The binder covers a patch of β-strands and adjoining loops on an S4-like RNA-binding protein from Mycoplasmatota. A tryptophan and several aliphatic side chains make much of this surface hydrophobic, with asparagines, lysines and a glutamate alongside.

Target sequence: MNNEIFLKDEYITIGQLLKKIGLIDTGGQAKAYLISTKILINDKKPKGRSAKVKIGDIVWVNNKVFVIKKLENQYEK

The binder is a 115-residue nanobody (VHH) that starts as: QLQLVESGGGLVQAGGSMRLSCAASRNIDNYLVGWHRQAPGKQRELVAKIVLSLTTYADSVKGRFTISRDNTKNTVYLQMNSLKVEDTAVYYCAAWTGFEKGPYWGQGTQVTVSS

A model of the two together, with the target as the first chain:
């Protein structure tokens, strides 16, 4: 399932997330995508492509849901 | 449109265990599903929530309660262990997709923990 997104850092931007999950090809497409698509980070619409998405956040894209989890280093196991 | 029915409540001694069920009238795989509770004279509070594999718990129940789901039965569960008198409340199931106005709520199931 591609609905679980693993991050190394504390956050990424929504624009980077959309590119990471393959919904846009370039960061330049993010503004148009946010205008044309229903997206929520938790319960709020992102203001622009730089809106932060943090570990533990729930991202809604139309009728799909994505959960944001921390990428655990293999050394930590 | 979406109907939620809680079951499994009742009377249990302190220290005991109980499992609540929230059966949905249709598929809820992409819903955020939460268990809430309301004790007499208090406001309703979130106890636990689940969406996909992500679970979150109120501090007061961490380590004692476990939320889980069975997508083949459109059902979400709350396993409650090490129950305390202060866990006494009506427990409500809620489901929400982020874009709908407000969550769908069940009618609630009473949990009473006796000392």
């Amino acid at each position: 399932m591609n609905n679980e997104i693993f991050l190394k850092d504390e956050y990424i931007t929504i624009g980077q997330l959309l590119k990471k999950i393959g919904l846009i090809d370039t960061g330049g497409q993010a503004k148009a995508y946010l205008i044309s698509t229903k997206i929520l980070i938790n319960d709020k619409k992102p203001k622009g492509r730089s809106a932060k998405v943090k570990i533990g956040d729930i991202v809604w894209v139309n009728n799909k849901v994505f959960v944001i989890k921390k990428l655990e280093n293999q050394y930590e196991k | 449109q979406l109907q939620l029915v809680e079951s499994g409540g009742g009377l249990v001694q302190a220290g005991g265990s109980m499992r609540l069920s929230c059966a949905a009238s249709r598929n809820i795989d992409n819903y955020l599903v939460g268990w809430h509770r309301q004790a007499p004279g208090k406001q309703r509070e979130l106890v636990a929530k689940i969406v996909l594999s992500l679970t979150t718990y109120a501090d007061s129940v961490k380590g004692r309660f476990t939320i889980s789901r069975d997508n083949t039965k459109n059902t979400v569960y709350l396993q409650m262990n090490s129950l305390k008198v202060e866990d006494t409340a009506v427990y409500y199931c809620a489901a929400w997709t982020g874009f709908e106005k407000g969550p769908y709520w069940g009618q609630g199931t009473q949990v009473t923990v006796s000392s």

Every statement about binding is inferred from computed structures, and nothing here is measured. Numbering is sequential along each chain and follows no antibody scheme. Each mutant is made from and compared with the template, meaning the best design so far.

In the starting model, binder L32 in CDR1 rests on target W60. In CDR2, V51, L52 and L54 together cover target N3, I58, V65 and V67, while S53 hydrogen-bonds to target E4 and K69. In CDR3, F99 sits among target K38, I39, L40, W60 and N62.

## Mutant 1

Logged L32->F + L52->W + T97->N. Predicted affinity for the target: much worsened. In the template, L32 meets target W60, T97 grazes it, and L52 lies against target N3, V65 and V67. The mutant cannot be placed reliably. The larger rings may crowd these surfaces, but no single replacement can be blamed.

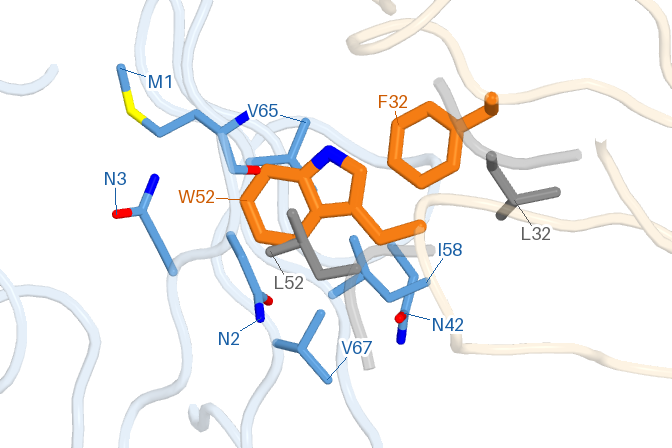
L52->W and L32->F near target N3, I58, V65 and V67, with old side chains gray, new ones orange and target residues blue. Dashes in these pictures mark polar contacts in a single prediction; the discussion ignores those that don't recur across predictions.

## Mutant 2

Versus the template, L32->P + T97->D + F99->L is probably by far the weaker binder. All three original side chains reach target W60, T97 only marginally, and no dependable complex emerges without them. Proline may distort CDR1, aspartate brings charge near a hydrophobic surface, and leucine offers less area than phenylalanine.

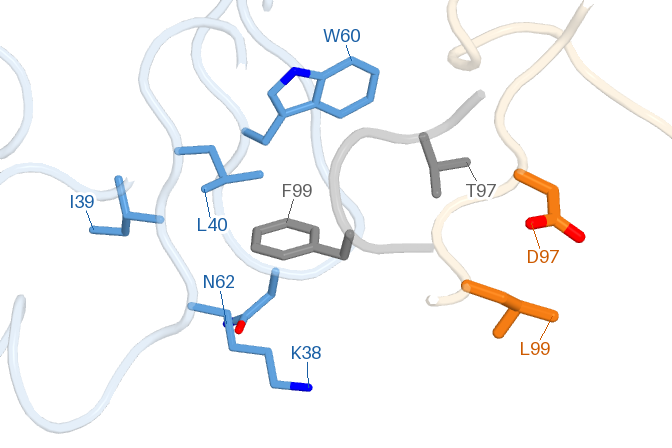
F99->L and T97->D, overlaid on the template's pose, beside target K38, I39, L40, W60 and N62.

## Mutant 3

The N30->S + L52->M + S53->N change seems to hurt predicted binding badly. Binder N30 only skims target W60, N63 and V65, whereas L52 and S53 are well engaged. The new binding mode is uncertain. Asparagine can hydrogen-bond, but it may be too long to take serine's place at target E4 and K69.

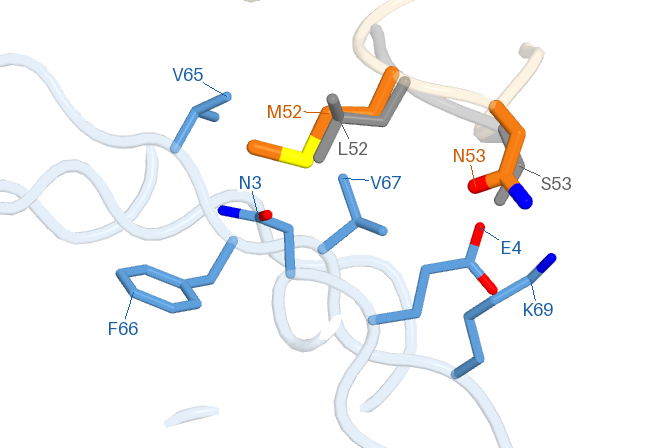
L52->M and S53->N, overlaid on the template's pose, near target N3, E4, V65, V67 and K69.

## Mutant 4

Carrying S53->G + L54->G, the nanobody is predicted to bind far more weakly than the template, and its position on the target is unresolved. Glycine supplies neither the hydroxyl that serves target E4 and K69 nor the aliphatic cover for I58 and V67. Consecutive glycines may also loosen CDR2.

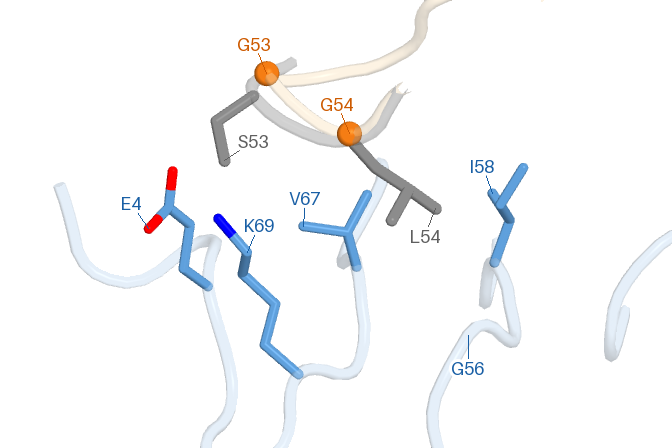
L54->G and S53->G on the template's pose, with target E4, I58, V67 and K69.

## Mutant 5

The S53->L + L54->I mutant is set against the template, and its computed binding is far inferior. No trustworthy pose results. Isoleucine preserves the hydrophobic character facing target I58 and V67, although it branches differently. Leucine is the sharper chemical change, since its side chain cannot hydrogen-bond to target E4 or K69.

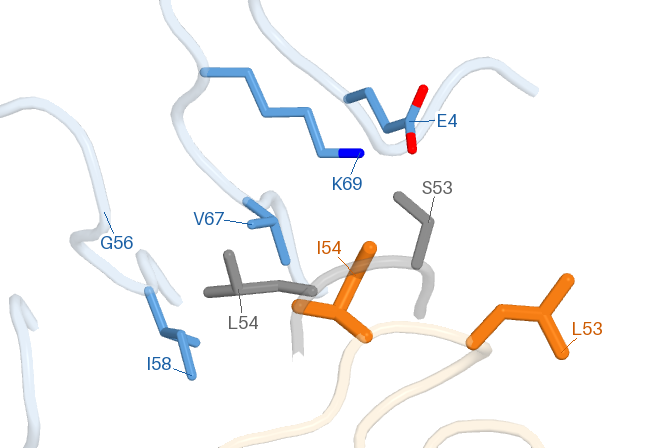
L54->I and S53->L beside target E4, I58, V67 and K69.

## Mutant 6

Under T97->H, interaction with the target is expected to be favoured. Threonine only brushes target W60, while histidine lies against W60 and N63 and hydrogen-bonds to the N63 backbone. A flat ring with polar nitrogens plausibly suits this junction of aromatic surface and polar loop. Binder N30 also settles onto target V65. This mutant becomes the template.

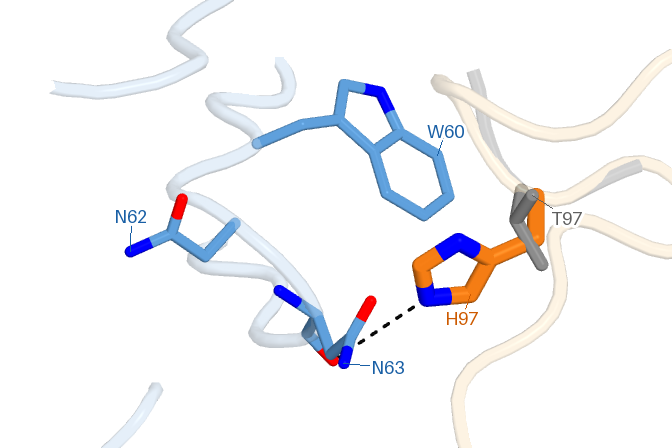
T97->H with target W60, N62 and N63.

## Mutant 7

Logged S53->L + L54->F + G98->Y. Modelled affinity: sharply worsened. In the template, L54 contacts target G56, I58 and V67, and G98 just reaches target L40 and W60. The mutant finds no convincing placement. Added aromatic bulk in both loops could interfere, as could losing the serine hydroxyl.

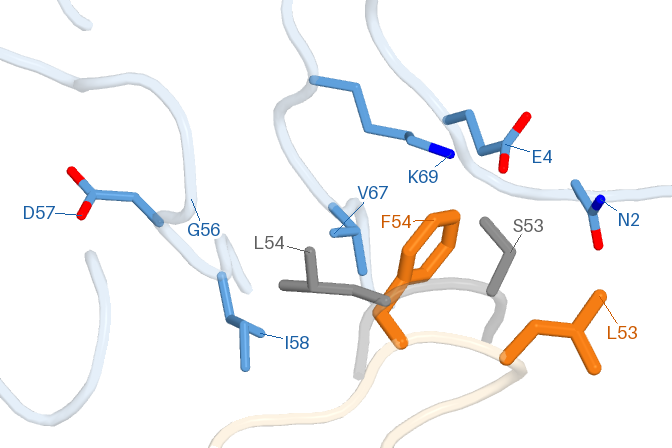
L54->F and S53->L near target E4, G56, I58, V67 and K69.

## Mutant 8

Versus the template, V51->S + S53->G is predicted to be much the weaker binder. Binder V51 nestles against target I58, V65 and V67, a nonpolar cluster that a small polar serine would probably cover poorly. Glycine also removes the side chain bonding to target E4 and K69. The new contacts cannot be assigned with confidence.

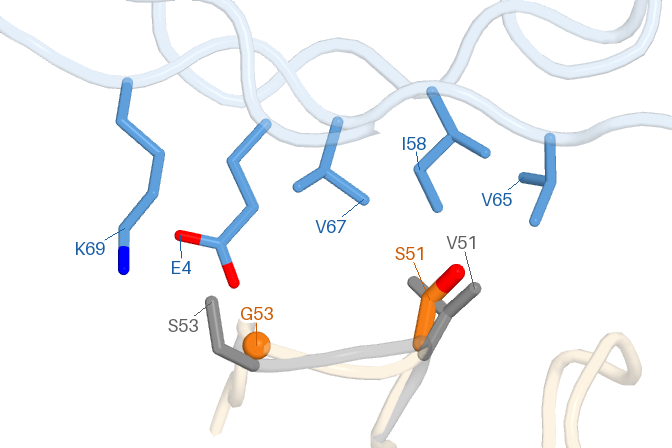
V51->S and S53->G, superposed on the template's pose, with target E4, I58, V65, V67 and K69.

## Mutant 9

The S53->H + F99->K change seems to hurt greatly in the prediction, leaving no settled pose. Lysine puts a flexible, charged chain where the binder's phenyl ring meets target I39, L40 and W60, and target K38 might repel it. Histidine may fit serine's site poorly.

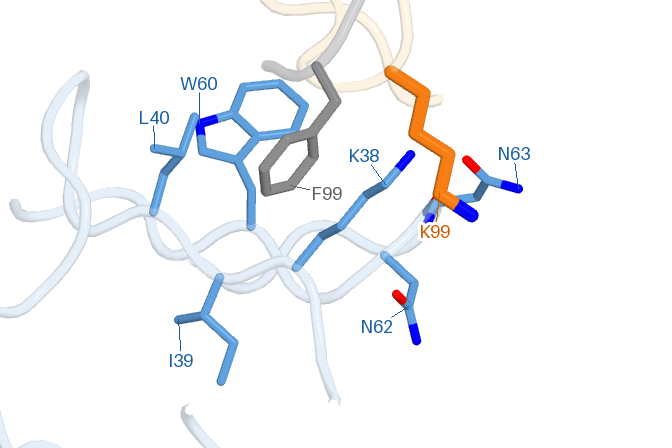
F99->K on the template's pose, among target K38, I39, L40, W60 and N62.

## Mutant 10

Carrying V51->W + S53->W, the nanobody is expected to be a far weaker binder than the template. Compact side chains facing target I58, V65 and V67 and the neighbouring E4 and K69 give way to bulky indoles. Crowding is a reasonable explanation, though the modelled complex is too uncertain to show it.

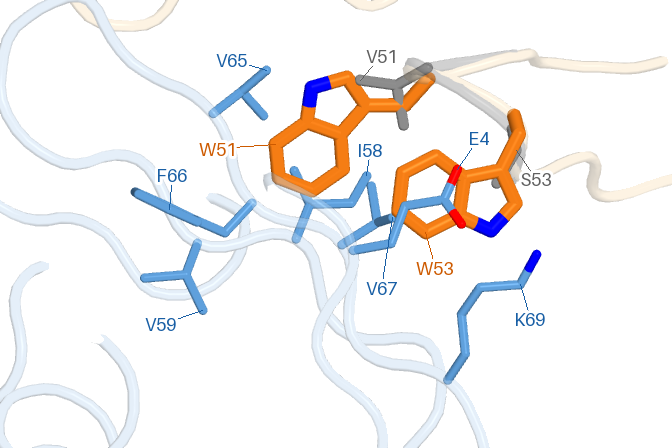
V51->W and S53->W, overlaid on the template's pose, near target E4, I58, V65, V67 and K69.

## Mutant 11

The D29->E + L52->V mutant is set against the template, and its predicted binding is superior. Valine keeps leucine's contacts with target N3, V65 and V67. Binder E29 grazes target V65, where D29 has no steady partner. Binder N30 gains a hydrogen bond to target N3 and contact with N63 and K64, while binder L32 eases off target W60 and binder F99 off target N62.

The shorter valine may let CDR1 sit differently, but its effect cannot be separated from the glutamate's. Both replacements enter the template.

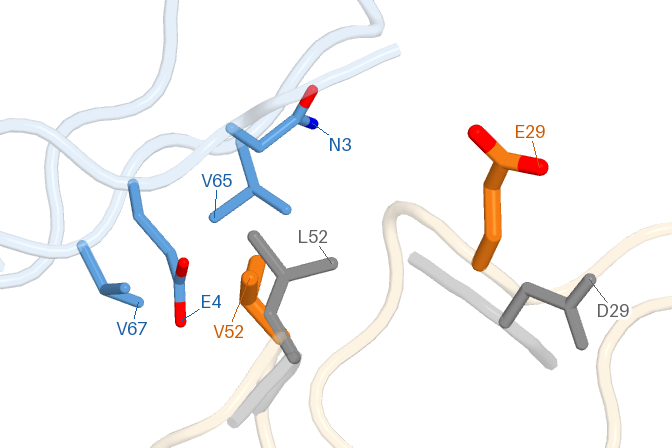
L52->V and D29->E with target N3, E4, V65 and V67.

## Mutant 12

Under S53->F + L54->Y + F99->H, interaction is expected to be strongly disfavoured, and no reliable arrangement is found. Rings replace the serine bonded to target E4 and K69 and the leucine now lying on target V67 and K69. Histidine keeps a ring at binder position 99 but may be too polar beside target I39, L40 and W60.

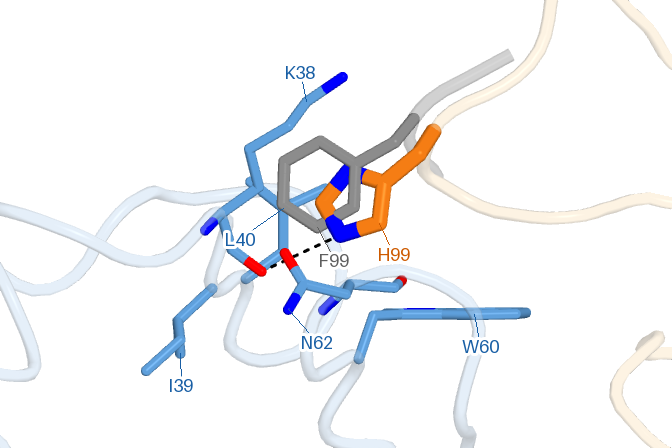
F99->H among target K38, I39, L40, W60 and N62.

## Mutant 13

Logged L32->E + H97->T + F99->L. Predicted affinity: greatly worsened, with the docking geometry undetermined. The binder gives up the histidine that bonds to the backbone of target N63 and the phenyl ring spanning target K38, I39, L40 and W60. Glutamate near target I58 and W60 may add the cost of burying a charge.

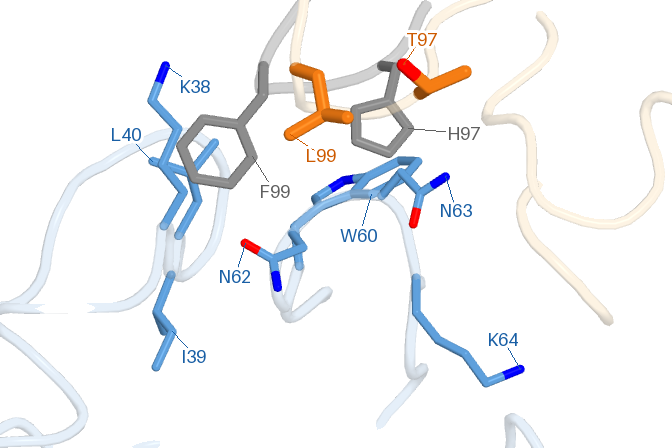
F99->L and H97->T near target K38, L40, W60, N62 and N63.

## Mutant 14

Versus the template, L32->N is computed to be much the weaker binder. Binder L32 makes only glancing contact with target I58 and W60, yet this replacement alone leaves no credible pose. The contacts do not explain so large an effect. Leucine may support the shape of the binding loops.

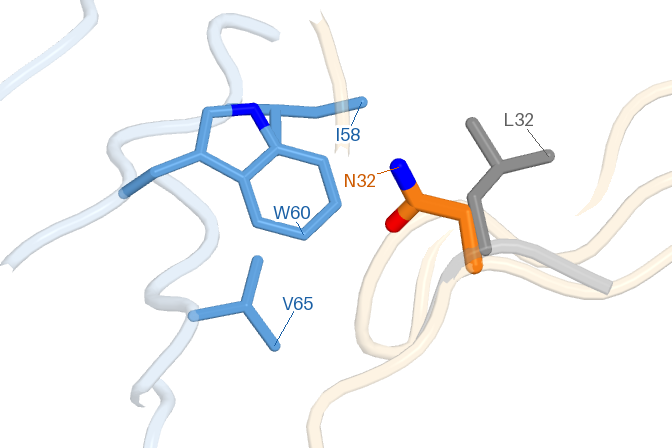
L32->N, superposed on the template's pose, with target I58, W60 and V65.

## Mutant 15

The N30->Y + S53->H + F99->Y change seems to hurt modelled binding severely. Binder N30 hydrogen-bonds to target N3 and the V65 backbone, so replacing it together with S53 alters polar anchors in both CDR1 and CDR2. The mutant's placement is unclear, and the effect of the added hydroxyl at binder position 99 cannot be separated out.

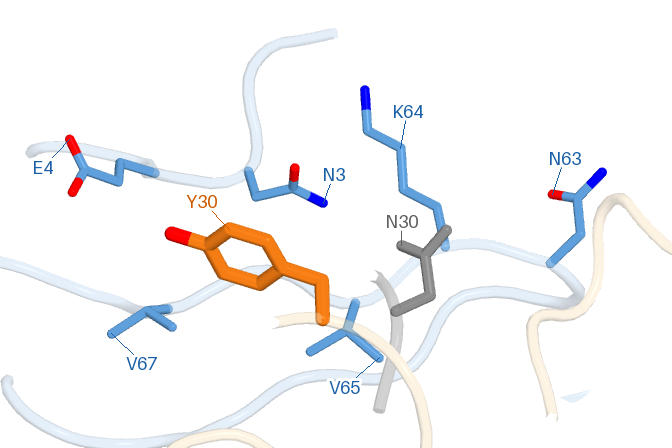
N30->Y beside target N3, N63, K64 and V65.

## Mutant 16

Carrying S53->M, the nanobody is predicted to be a much weaker binder than the template. Methionine still touches target E4, but the hydrogen bonds to E4 and K69 disappear, and binder L54 loses its hold on target V67. This isolates position 53 and suggests that touching these charged residues is no substitute for bonding to them. It fits every earlier mutant lacking the serine.

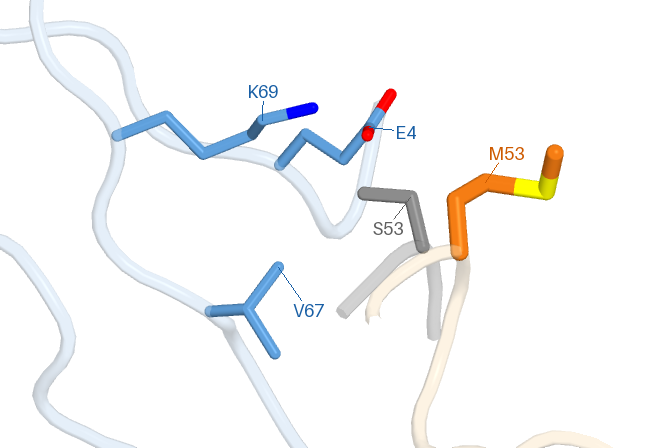
S53->M with target E4, V67 and K69.

## Mutant 17

The N30->Y + L54->W mutant is set against the template, and its modelled binding is far inferior. Tyrosine stays against target N63, K64 and V65 but lacks asparagine's hydrogen bonds to N3 and the V65 backbone. Tryptophan retains target V67 and K69 and adds G56. The lost bonds are a plausible cause, though tryptophan's bulk may contribute.

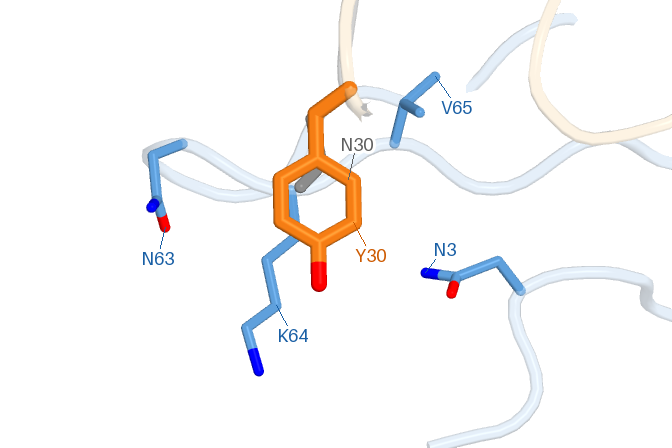
N30->Y near target N3, N63, K64 and V65.

## Mutant 18

Under H97->N + G98->P + K101->E, interaction is predicted to be favoured. Proline presses against target L40 and W60, which glycine hardly reaches, and may stiffen CDR3. Asparagine keeps target W60 but gives up N63 and its backbone bond. Binder position 101 has no steady contact before or after. Binder L32 regains target W60, and binder F99 regains target N62.

Proline offers the most visible explanation, although it is not tested alone. All three replacements pass into the template.

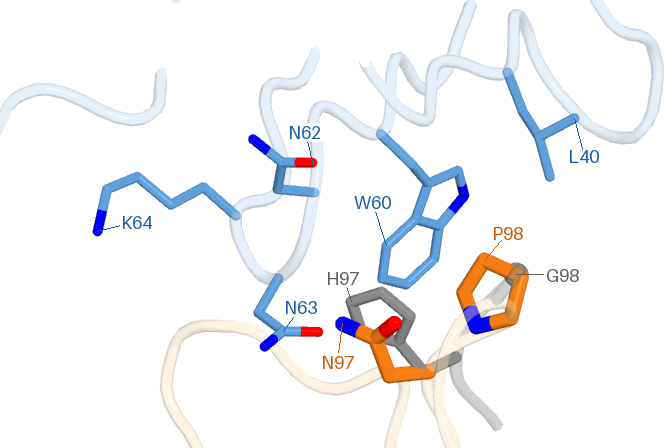
H97->N and G98->P with target L40, W60, N62 and N63.

## Mutant 19

Logged N97->H. Predicted affinity: improved. Histidine keeps target W60, recovers N63 and hydrogen-bonds to the backbones of N62 and N63, while binder L32 slips off target W60. The previous gain therefore probably comes despite the asparagine: a favourable combination can hide an unfavourable replacement. Histidine is carried forward.

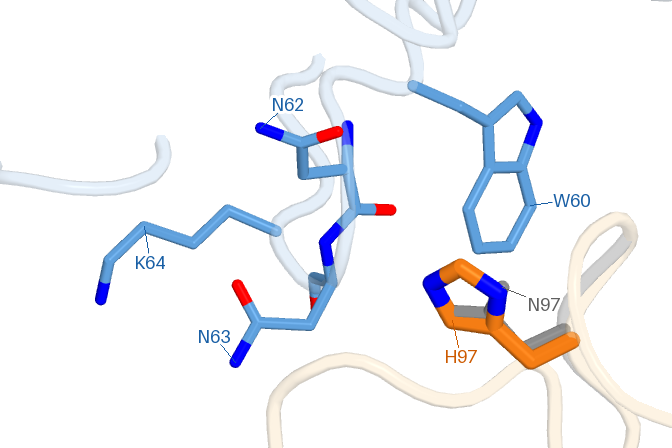
N97->H beside target W60, N62, N63 and K64.

## The resulting design

Mutant 19 ranks highest in the series, with a confidently modelled interface and far better predicted binding than the start. Relative to the start, it carries D29->E + L52->V + T97->H + G98->P + K101->E.

Final sequence: QLQLVESGGGLVQAGGSMRLSCAASRNIENYLVGWHRQAPGKQRELVAKIVVSLTTYADSVKGRFTISRDNTKNTVYLQMNSLKVEDTAVYYCAAWHPFEEGPYWGQGTQVTVSS

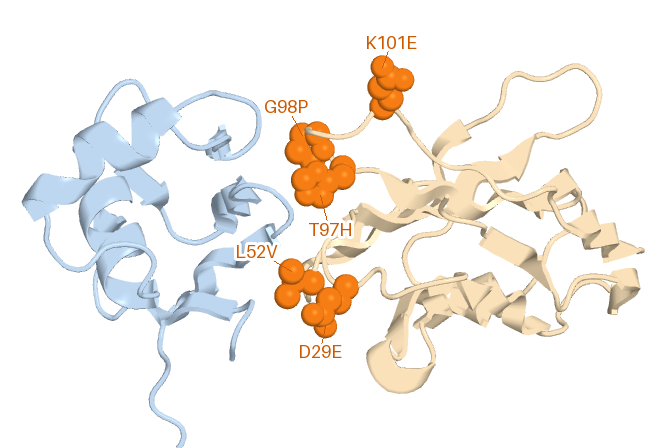
The whole final complex, with the target pale blue, the binder pale orange and side chains that differ from the start as orange spheres.

## What this target wants

The predictions favour rings around target W60, supplied by binder W96, H97, P98 and F99. Histidine at 97 has the clearest support, outranking threonine and asparagine in single replacements, probably because it also bonds to the target's loop backbone. Binder P98 and F99 extend the hydrophobic cover to target L40.

Over target I58, V65 and V67, the models favour modest aliphatic side chains: binder V51, V52 and L54. Small polar residues flank them, with binder S53 bonding to target E4 and K69, and binder N30 to target N3 and the V65 backbone. Leucine at binder position 32 appears worth keeping despite its marginal contact. Binder E29 and E101 have no demonstrated benefit of their own.

The predictions argue most directly against replacing binder S53 or making L32 polar. They also disfavour large aromatics or glycines in CDR2, tyrosine at 30 and replacements of F99, although that evidence comes only from combined changes.